Researcher: This site combines a strand edge that needs hydrogen-bond partners with greasy side chains bordered by charges, and a binder has to suit them all. The target is a quercetin 2,3-dioxygenase C-terminal cupin domain-containing protein from Actinomycetes.

Target: MPDEAGITPGYEQLEIDHELLAGGLVPVASGMPDYADHSAIRIKNKYAAMHVARLQPGQAPITLPDAPFLHVFVARGEASMEGVGILAEGDAVRLSGGGGQQMTTGAGAEIIVWEMHATIAG

Starting minibinder: GPDFRFALDLTPEELEAMAADGQYIEQESSDRHAISLLVDRDDDSLTVTVVVLDRETGRVEAFEFDLPLER

Predicted starting complex, target first:
């Protein structure tokens, strides 16, 4: 139950099990105009987008979003990121200075990627 | 399994400190769920976004809170 500290929280839901089968990044939450015509959940942050990917063994590499800031989290399995190396389950990497890195997996991975286009308050 | 309550145990002061540089992202996972916390600071408010993925079903739920900053 959302907190009732004098503010009514927003709530939305989405199912992405079909989209995850492709093995690419699936946008799931964003306030960015670029994602307004996707089925992603709309959030107030106009500079951020959350993606989920279920990487399958042997699939082609995925390419991370082209953004000044990325936060990549391995929720299950392990993945390899260009320029970084192997990320194990529970590992996170914060990247600055541009995106576009490729990621692969040997045995499969589930990852969450946030792209962010805003700097410190301006 | 995890639920969205972890954000409910944080005070506005703690959330403001987490987003001192404008925004903050924290993520964690369990056997079934993955949870993302995004905290944004505006001039006079915080926006807290909690996104929960059920990794078995592919269901995504998002909760969004606006907390006013006083002082």
């Amino acid at each position: 139950m959302p907190d009732e500290a004098g503010i009514t929280p927003g709530y939305e839901q989405l199912e992405i099990d079909h989209e995850l089968l492709a093995g690419g990044l699936v946008p799931v939450a964003s306030g960015m105009p670029d994602y307004a015509d996707h089925s992603a959940i709309r959030i107030k942050n106009k500079y951020a987008a959350m993606h989920v990917a279920r990487l399958q063994p042997g699939q082609a590499p995925i390419t991370l979003p082209d953004a000044p800031f990325l936060h990549v989290f391995v929720a299950r399995g392990e993945a390899s990121m260009e320029g970084v190396g192997i990320l194990a389950e529970g590992d996170a990497v914060r990247l600055s200075g541009g995106g576009g890195q490729q990621m692969t997996t040997g045995a499969g991975a589930e990852i969450i990627v946030w792209e962010m286009h805003a700097t410190i308050a301006g | 399994g995890p639920d969205f309550r972890f954000a409910l145990d944080l005070t506005p002061e703690e959330l403001e400190a987490m987003a001192a540089d404008g925004q903050y992202i924290e993520q964690e996972s369990s056997d079934r769920h993955a949870i993302s916390l995004l905290v944004d600071r505006d001039d006079d408010s915080l926006t807290v976004t909690v996104v929960v993925l059920d990794r078995e079903t592919g269901r995504v739920e998002a909760f969004e809170f606006d907390l006013p900053l006083e002082r």

Modeller: All structures and outcomes here are computed, and none is measured. The binder's fourth strand pairs with the target's strand from G10 to I16, while its first three strands cover the target's M50, H71, F73 and W114.

Researcher: What happens with L38Q/F65T/D66E?

Modeller: The set is predicted to be harmless, with no gain, so the starting design stays. In the second strand, Q38 still meets the target's W114 but leaves its N45. In the fourth, the smaller T65 no longer reaches the target's P9, while E66 keeps the negative charge and the salt bridge to the target's K44.

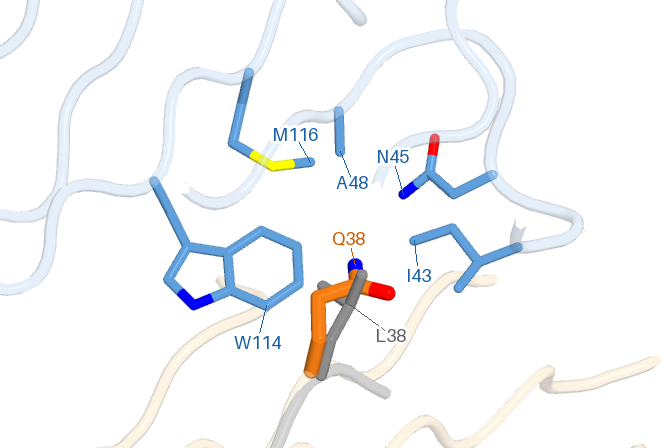
L38Q near the target's N45, W114 and M116, with the old side chain gray, the new one orange and target residues blue. Dashes in these pictures mark polar contacts in a single prediction; the discussion ignores those that don't recur across predictions.

Researcher: And D21Y/S29D/S36G/D40E?

Modeller: Predicted affinity falls. The binder's S29 lay against the target's F73 and A75, hydrogen-bonding to the A75 backbone, and aspartate does neither. Glycine at 36 gives up the hydrogen bond to the target's W114. E40 still bonds to the target's N45, and Y21 finds no partner. Either lost serine could explain the drop.

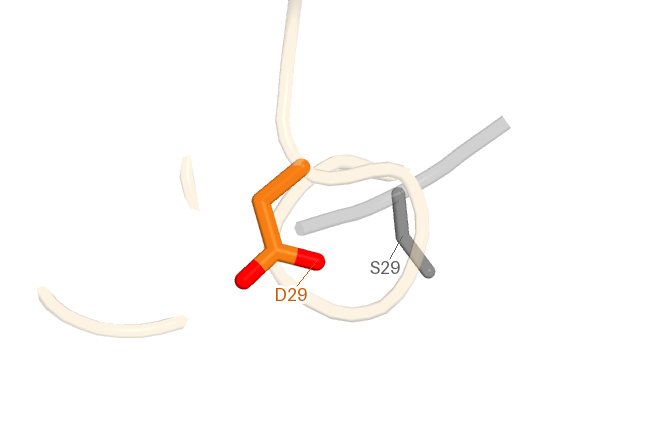
S29D, with the old binder laid onto the new pose and no target residue close enough to draw.

Researcher: How about E28A/V50A/G58S/E61T?

Modeller: It ranks about the same and is not kept. In the fourth strand, S58 adds contact with the target's D17 and a hydrogen bond to its R54, while T61 switches from the target's Y11 to Q13. Binder positions 28 and 50 have little or no contact either way.

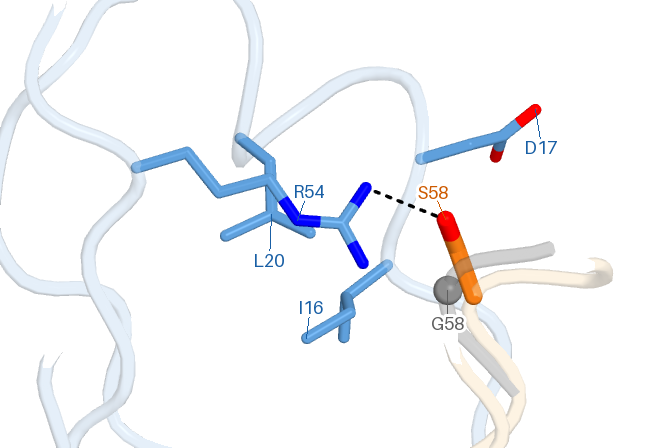
G58S beside the target's I16, D17, L20 and R54.

Researcher: What does G58S do alone?

Modeller: Predicted affinity rises, making this the best design so far. Glycine offered just a backbone hydrogen bond to the target's I16. Serine retains it and adds bonds to the target's D17 and R54. A hydroxyl can both donate and accept, which probably suits these oppositely charged neighbours. The previous candidate's other replacements may have offset that benefit.

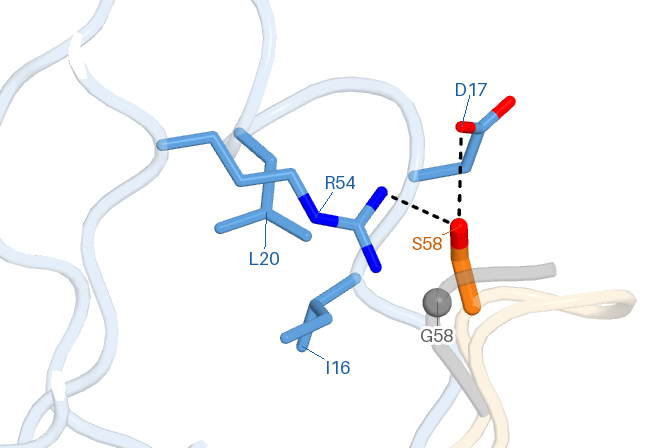
G58S with the target's I16, D17, L20 and R54 around it.

Researcher: With S58 in place, what of S36F/V60Y/D66N?

Modeller: That is predicted to be severely damaging, and no reliable complex emerges, so I can only reason from the old contacts. The binder's V60 nestled among the target's I16, V28 and I41, and its S36 lay against M50 and W114. Aromatic rings may crowd either spot. Asparagine at 66 also removes the charge that paired with the target's K44.

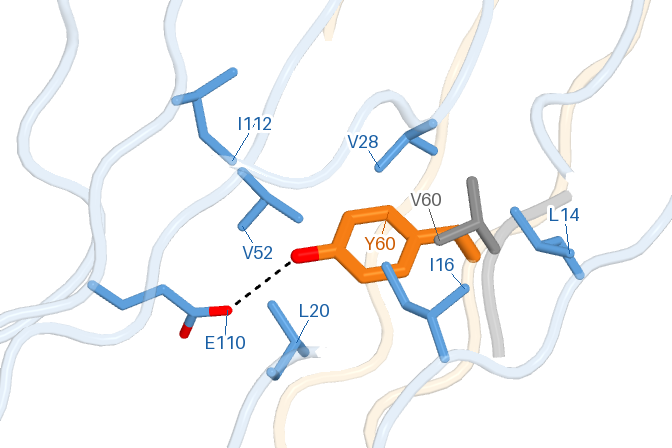
V60Y among the target's L14, I16, L20, V28 and V52.

Researcher: What about A34P?

Modeller: It is a poorer predicted binder. Proline sits closer to the target's A75 and I112 than alanine did, but the binder's S29 eases away from A75 and its R55 from the target's E110. Proline lacks a backbone NH and restricts the chain, so it may distort the second strand.

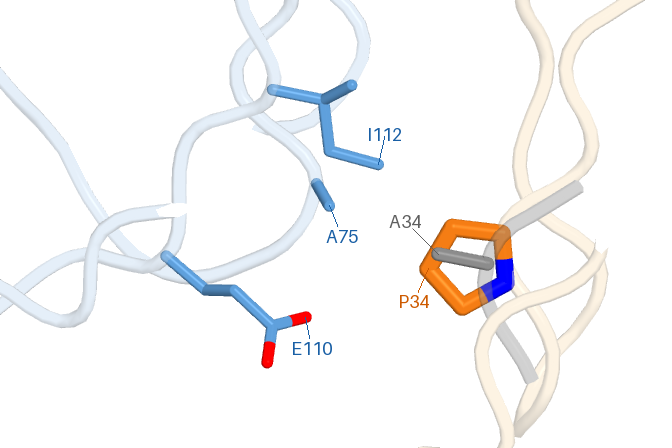
A34P facing the target's A75, E110 and I112.

Researcher: How does S29I/R55E/V60K/L67M fare?

Modeller: It ranks worse, and the binder shifts on the target. K60 brings a charge into hydrophobic surroundings and loses the backbone bond to the target's L14, while I29 loses the bond to its A75. In a loop, E55 forms salt bridges with the target's R54 and R76 but sits near its negative E110. M67 leaves the target's I7. The blame cannot be divided.

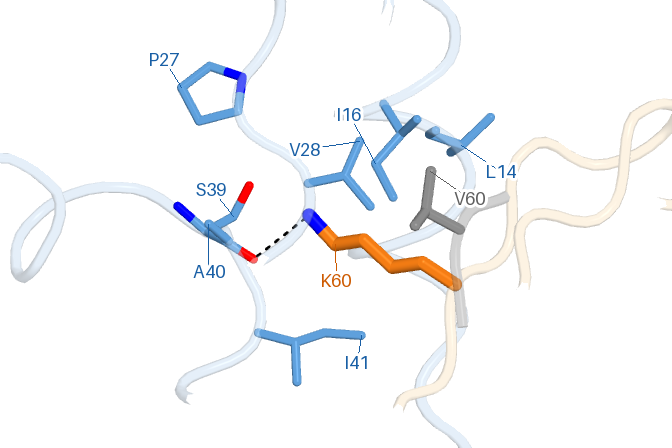
V60K near the target's L14, I16, V28, S39 and I41.

Researcher: And E28R/V60L/E61Y/E70R?

Modeller: These are predicted to be tolerated, without displacing the G58S design. L60 keeps the backbone bond to the target's L14 and touches its I16 and V28, though no longer I41, so another aliphatic residue seems to fit. Y61 rests against the target's Y11 and Q13 without glutamate's hydrogen bond. Neither new arginine does much at the interface.

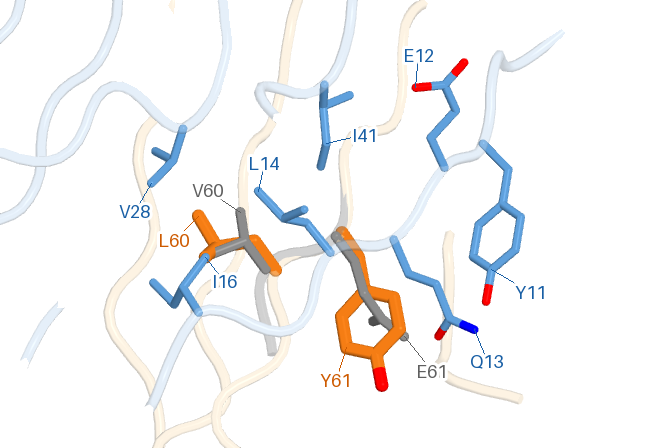
V60L and E61Y alongside the target's Y11, Q13, L14, I16 and V28.

Researcher: What comes of D31Y/F65Y/L67T/E70Q?

Modeller: Predicted affinity falls. Y65 meets the target's I7 as phenylalanine did. Binder positions 31 and 67 lose only faint contacts, with the target's R76 and I7 respectively, and 70 has none to lose. The contacts do not explain this result.

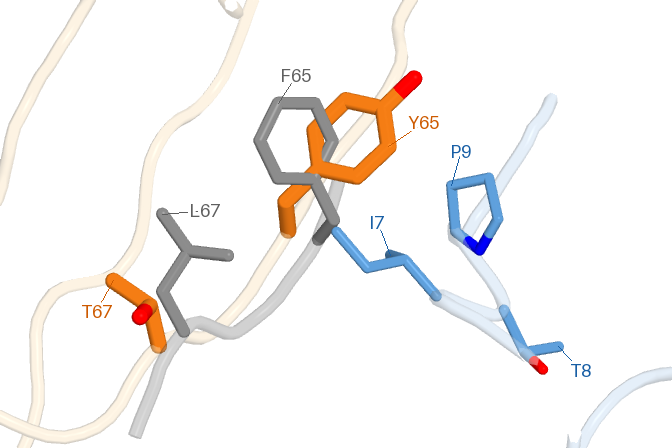
F65Y and L67T by the target's I7, T8 and P9.

Researcher: What about Q27T/A34Y/S58K/P68H?

Modeller: Predicted affinity holds level, and the candidate is set aside. In the second strand, Y34 covers the target's A75 and I112 and hydrogen-bonds to its E110, which loses its salt bridge with the binder's R55. T27 gives up the bond to the target's H71. K58 forfeits serine's hydrogen bonds and puts a positive charge near the target's R54, while H68 stays clear. Gains and losses may cancel.

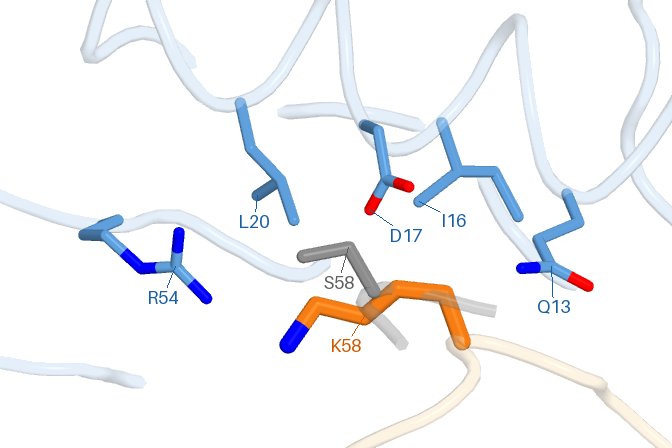
S58K near the target's I16, D17, L20 and R54.

Researcher: And R55H?

Modeller: It is predicted to be harmless but no better, so arginine stays. Arginine paired with the target's E110 while sitting close to its positive R76. Histidine hydrogen-bonds to E110, still touches R76 and gains a backbone bond to the target's R54. Relief from repulsion plausibly balances the lost salt bridge.

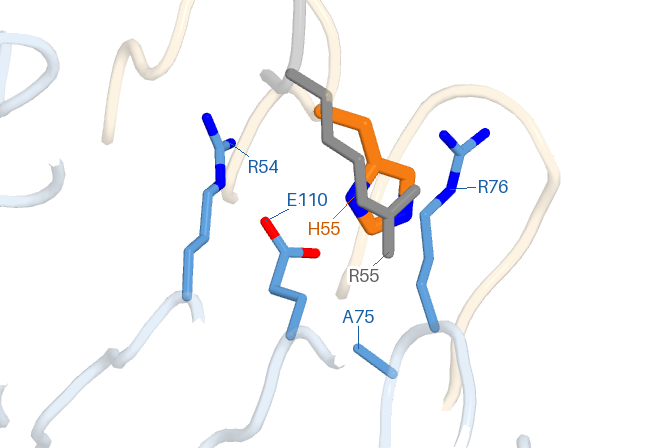
R55H among the target's R54, A75, R76 and E110.

Researcher: How about R41E/F63K/E64A/F65R?

Modeller: The combination is predicted to be harmful. In the fourth strand, E64 paired backbones with the target's G10, lay along its I43 and K44, and bonded to the K44 backbone. Alanine keeps none of this, and R65 drops the contact with the target's I7. K63 still meets the target's Y11 and E41 gains its I120, but this end of the strand pairing probably loosens.

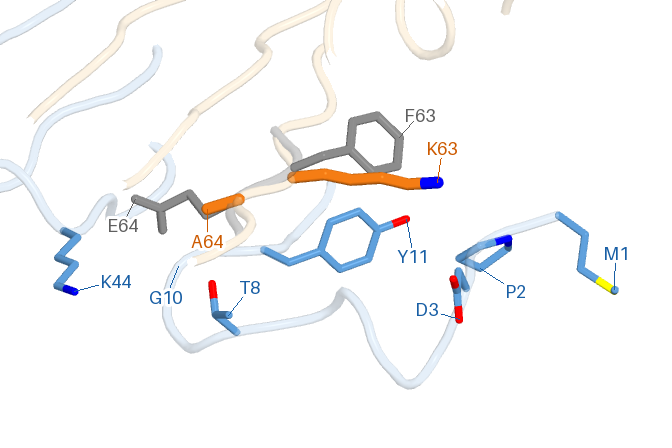
E64A and F63K near the target's G10, Y11 and K44.

Researcher: What does S29R/V60N/R71Y give?

Modeller: A poorer predicted binder. R29 gains a salt bridge with the target's E89 but loses the bond to its A75 backbone. The polar N60 bonds to the target's V28 backbone while giving up the pairing with L14 and contact with I16. Y71 stays off the interface. As with lysine, a polar group at 60 may suit its greasy neighbours badly, though position 29 could also be responsible.

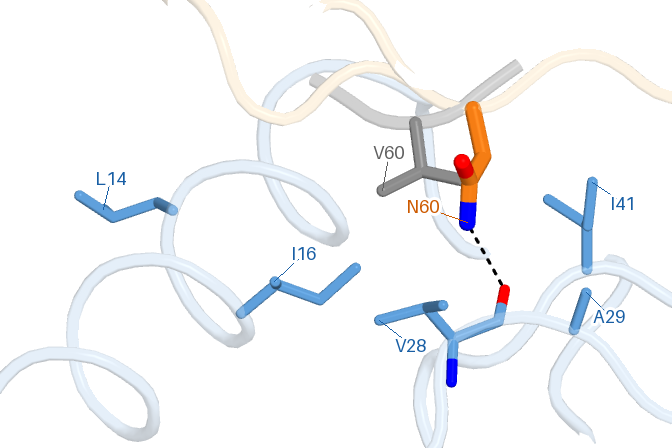
V60N amid the target's L14, I16, V28 and I41.

Researcher: And D31T/L38V/R41M/E64A?

Modeller: Predicted affinity falls sharply, leaving no trustworthy placement of the binder. The binder's L38 had touched the target's N45 and W114, and valine has less reach. E64A again removes the side chain that ran along the target's I43 and K44. Weakening both places may be too much, since binder positions 31 and 41 had little or no contact.

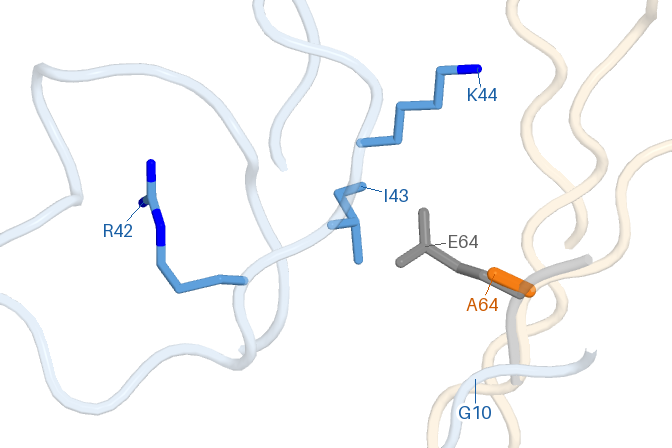
E64A next to the target's G10, I43 and K44.

Researcher: What happens with Q23E/Q27D/D43R?

Modeller: It ranks better and becomes the best design so far. In the first strand, E23 turns a glancing contact into a salt bridge with the target's R94. D27 keeps the hydrogen bond to the target's H71 and contact with F73, though it leaves I112. The loop residue R43 has no lasting partner. Acids plausibly suit the target's arginine and histidine here, but no replacement is isolated.

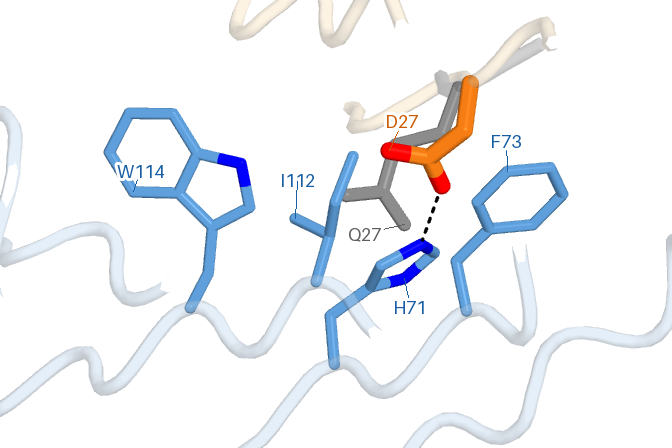
Q27D beside the target's H71, F73, I112 and W114.

Researcher: On that design, what does A62V do?

Modeller: Predicted affinity is essentially unchanged, so it is not adopted. Valine keeps alanine's backbone bond to the target's E12 and contact with its I41. The binder's V60 loses touch with I41, so the added bulk may simply redistribute the packing.

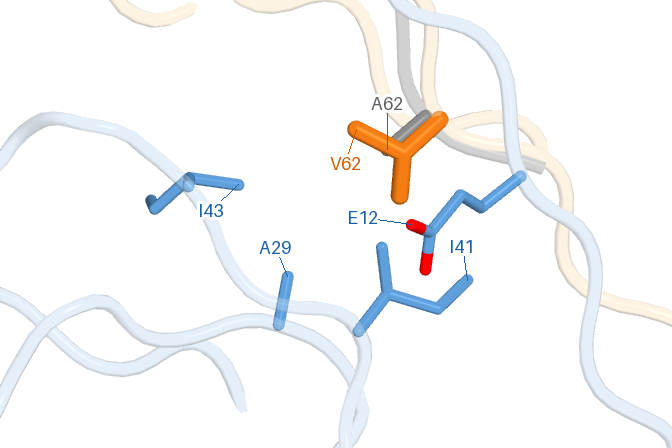
A62V near the target's E12, A29, I41 and I43.

Researcher: And M18L/D42H/V51I/A62V?

Modeller: This set is predicted to be advantageous and is kept. In the third strand, I51 meets the target's M50 and W114, as valine did, and V62 retains its partners. L18, in a helix, and H42, in a loop, lie off the interface. Isoleucine may fill the space better, but the contacts leave the gain unexplained, and A62V made no difference alone.

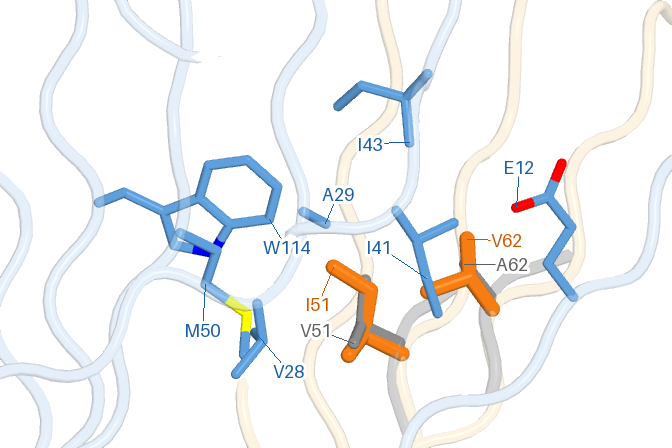
A62V and V51I with the target's E12, I41, M50 and W114.

Researcher: Which design comes out best overall?

Modeller: That last candidate, which carries M18L/Q23E/Q27D/D42H/D43R/V51I/G58S/A62V. It ranks far better than the start, with a confidently predicted interface.

Final design: GPDFRFALDLTPEELEALAADGEYIEDESSDRHAISLLVDRHRDSLTVTVIVLDRETSRVEVFEFDLPLER

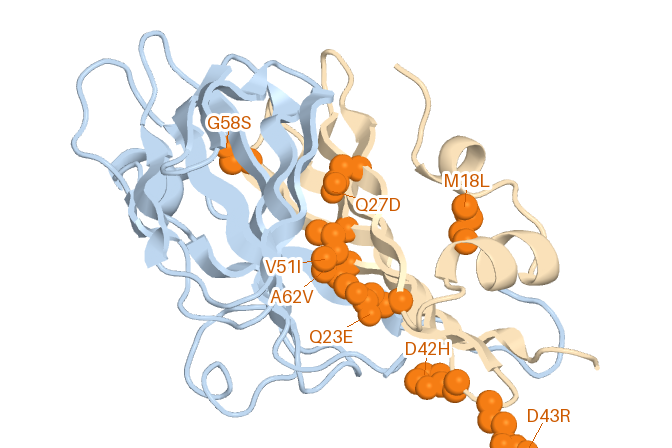
The whole final complex, with the target pale blue, the binder pale orange and side chains that differ from the start as orange spheres.

Researcher: So what does this target want from a binder?

Modeller: The predictions favor a continuous strand pairing, with binder positions 58, 60, 62 and 64 bonded to the target's I16, L14, E12 and G10. Serine at 58, between the target's D17 and R54, is the one replacement predicted to help alone. Position 60 suits valine or leucine, 62 a small hydrophobic residue, and 64 glutamate, with an acid at 66 for the target's K44.

Across the sheet, they favor aliphatic residues at binder positions 25, 38 and 51 around the target's W114, and serines at 29 and 36 bonding to its A75 and W114. Acids at 23 and 27 appear to suit the target's R94 and H71, and arginine or histidine at 55 serves its E110.

They disfavor proline at binder position 34. Polar or aromatic residues at 60, alanine at 64 and loss of either sheet serine also look best avoided, though these appear only alongside other replacements.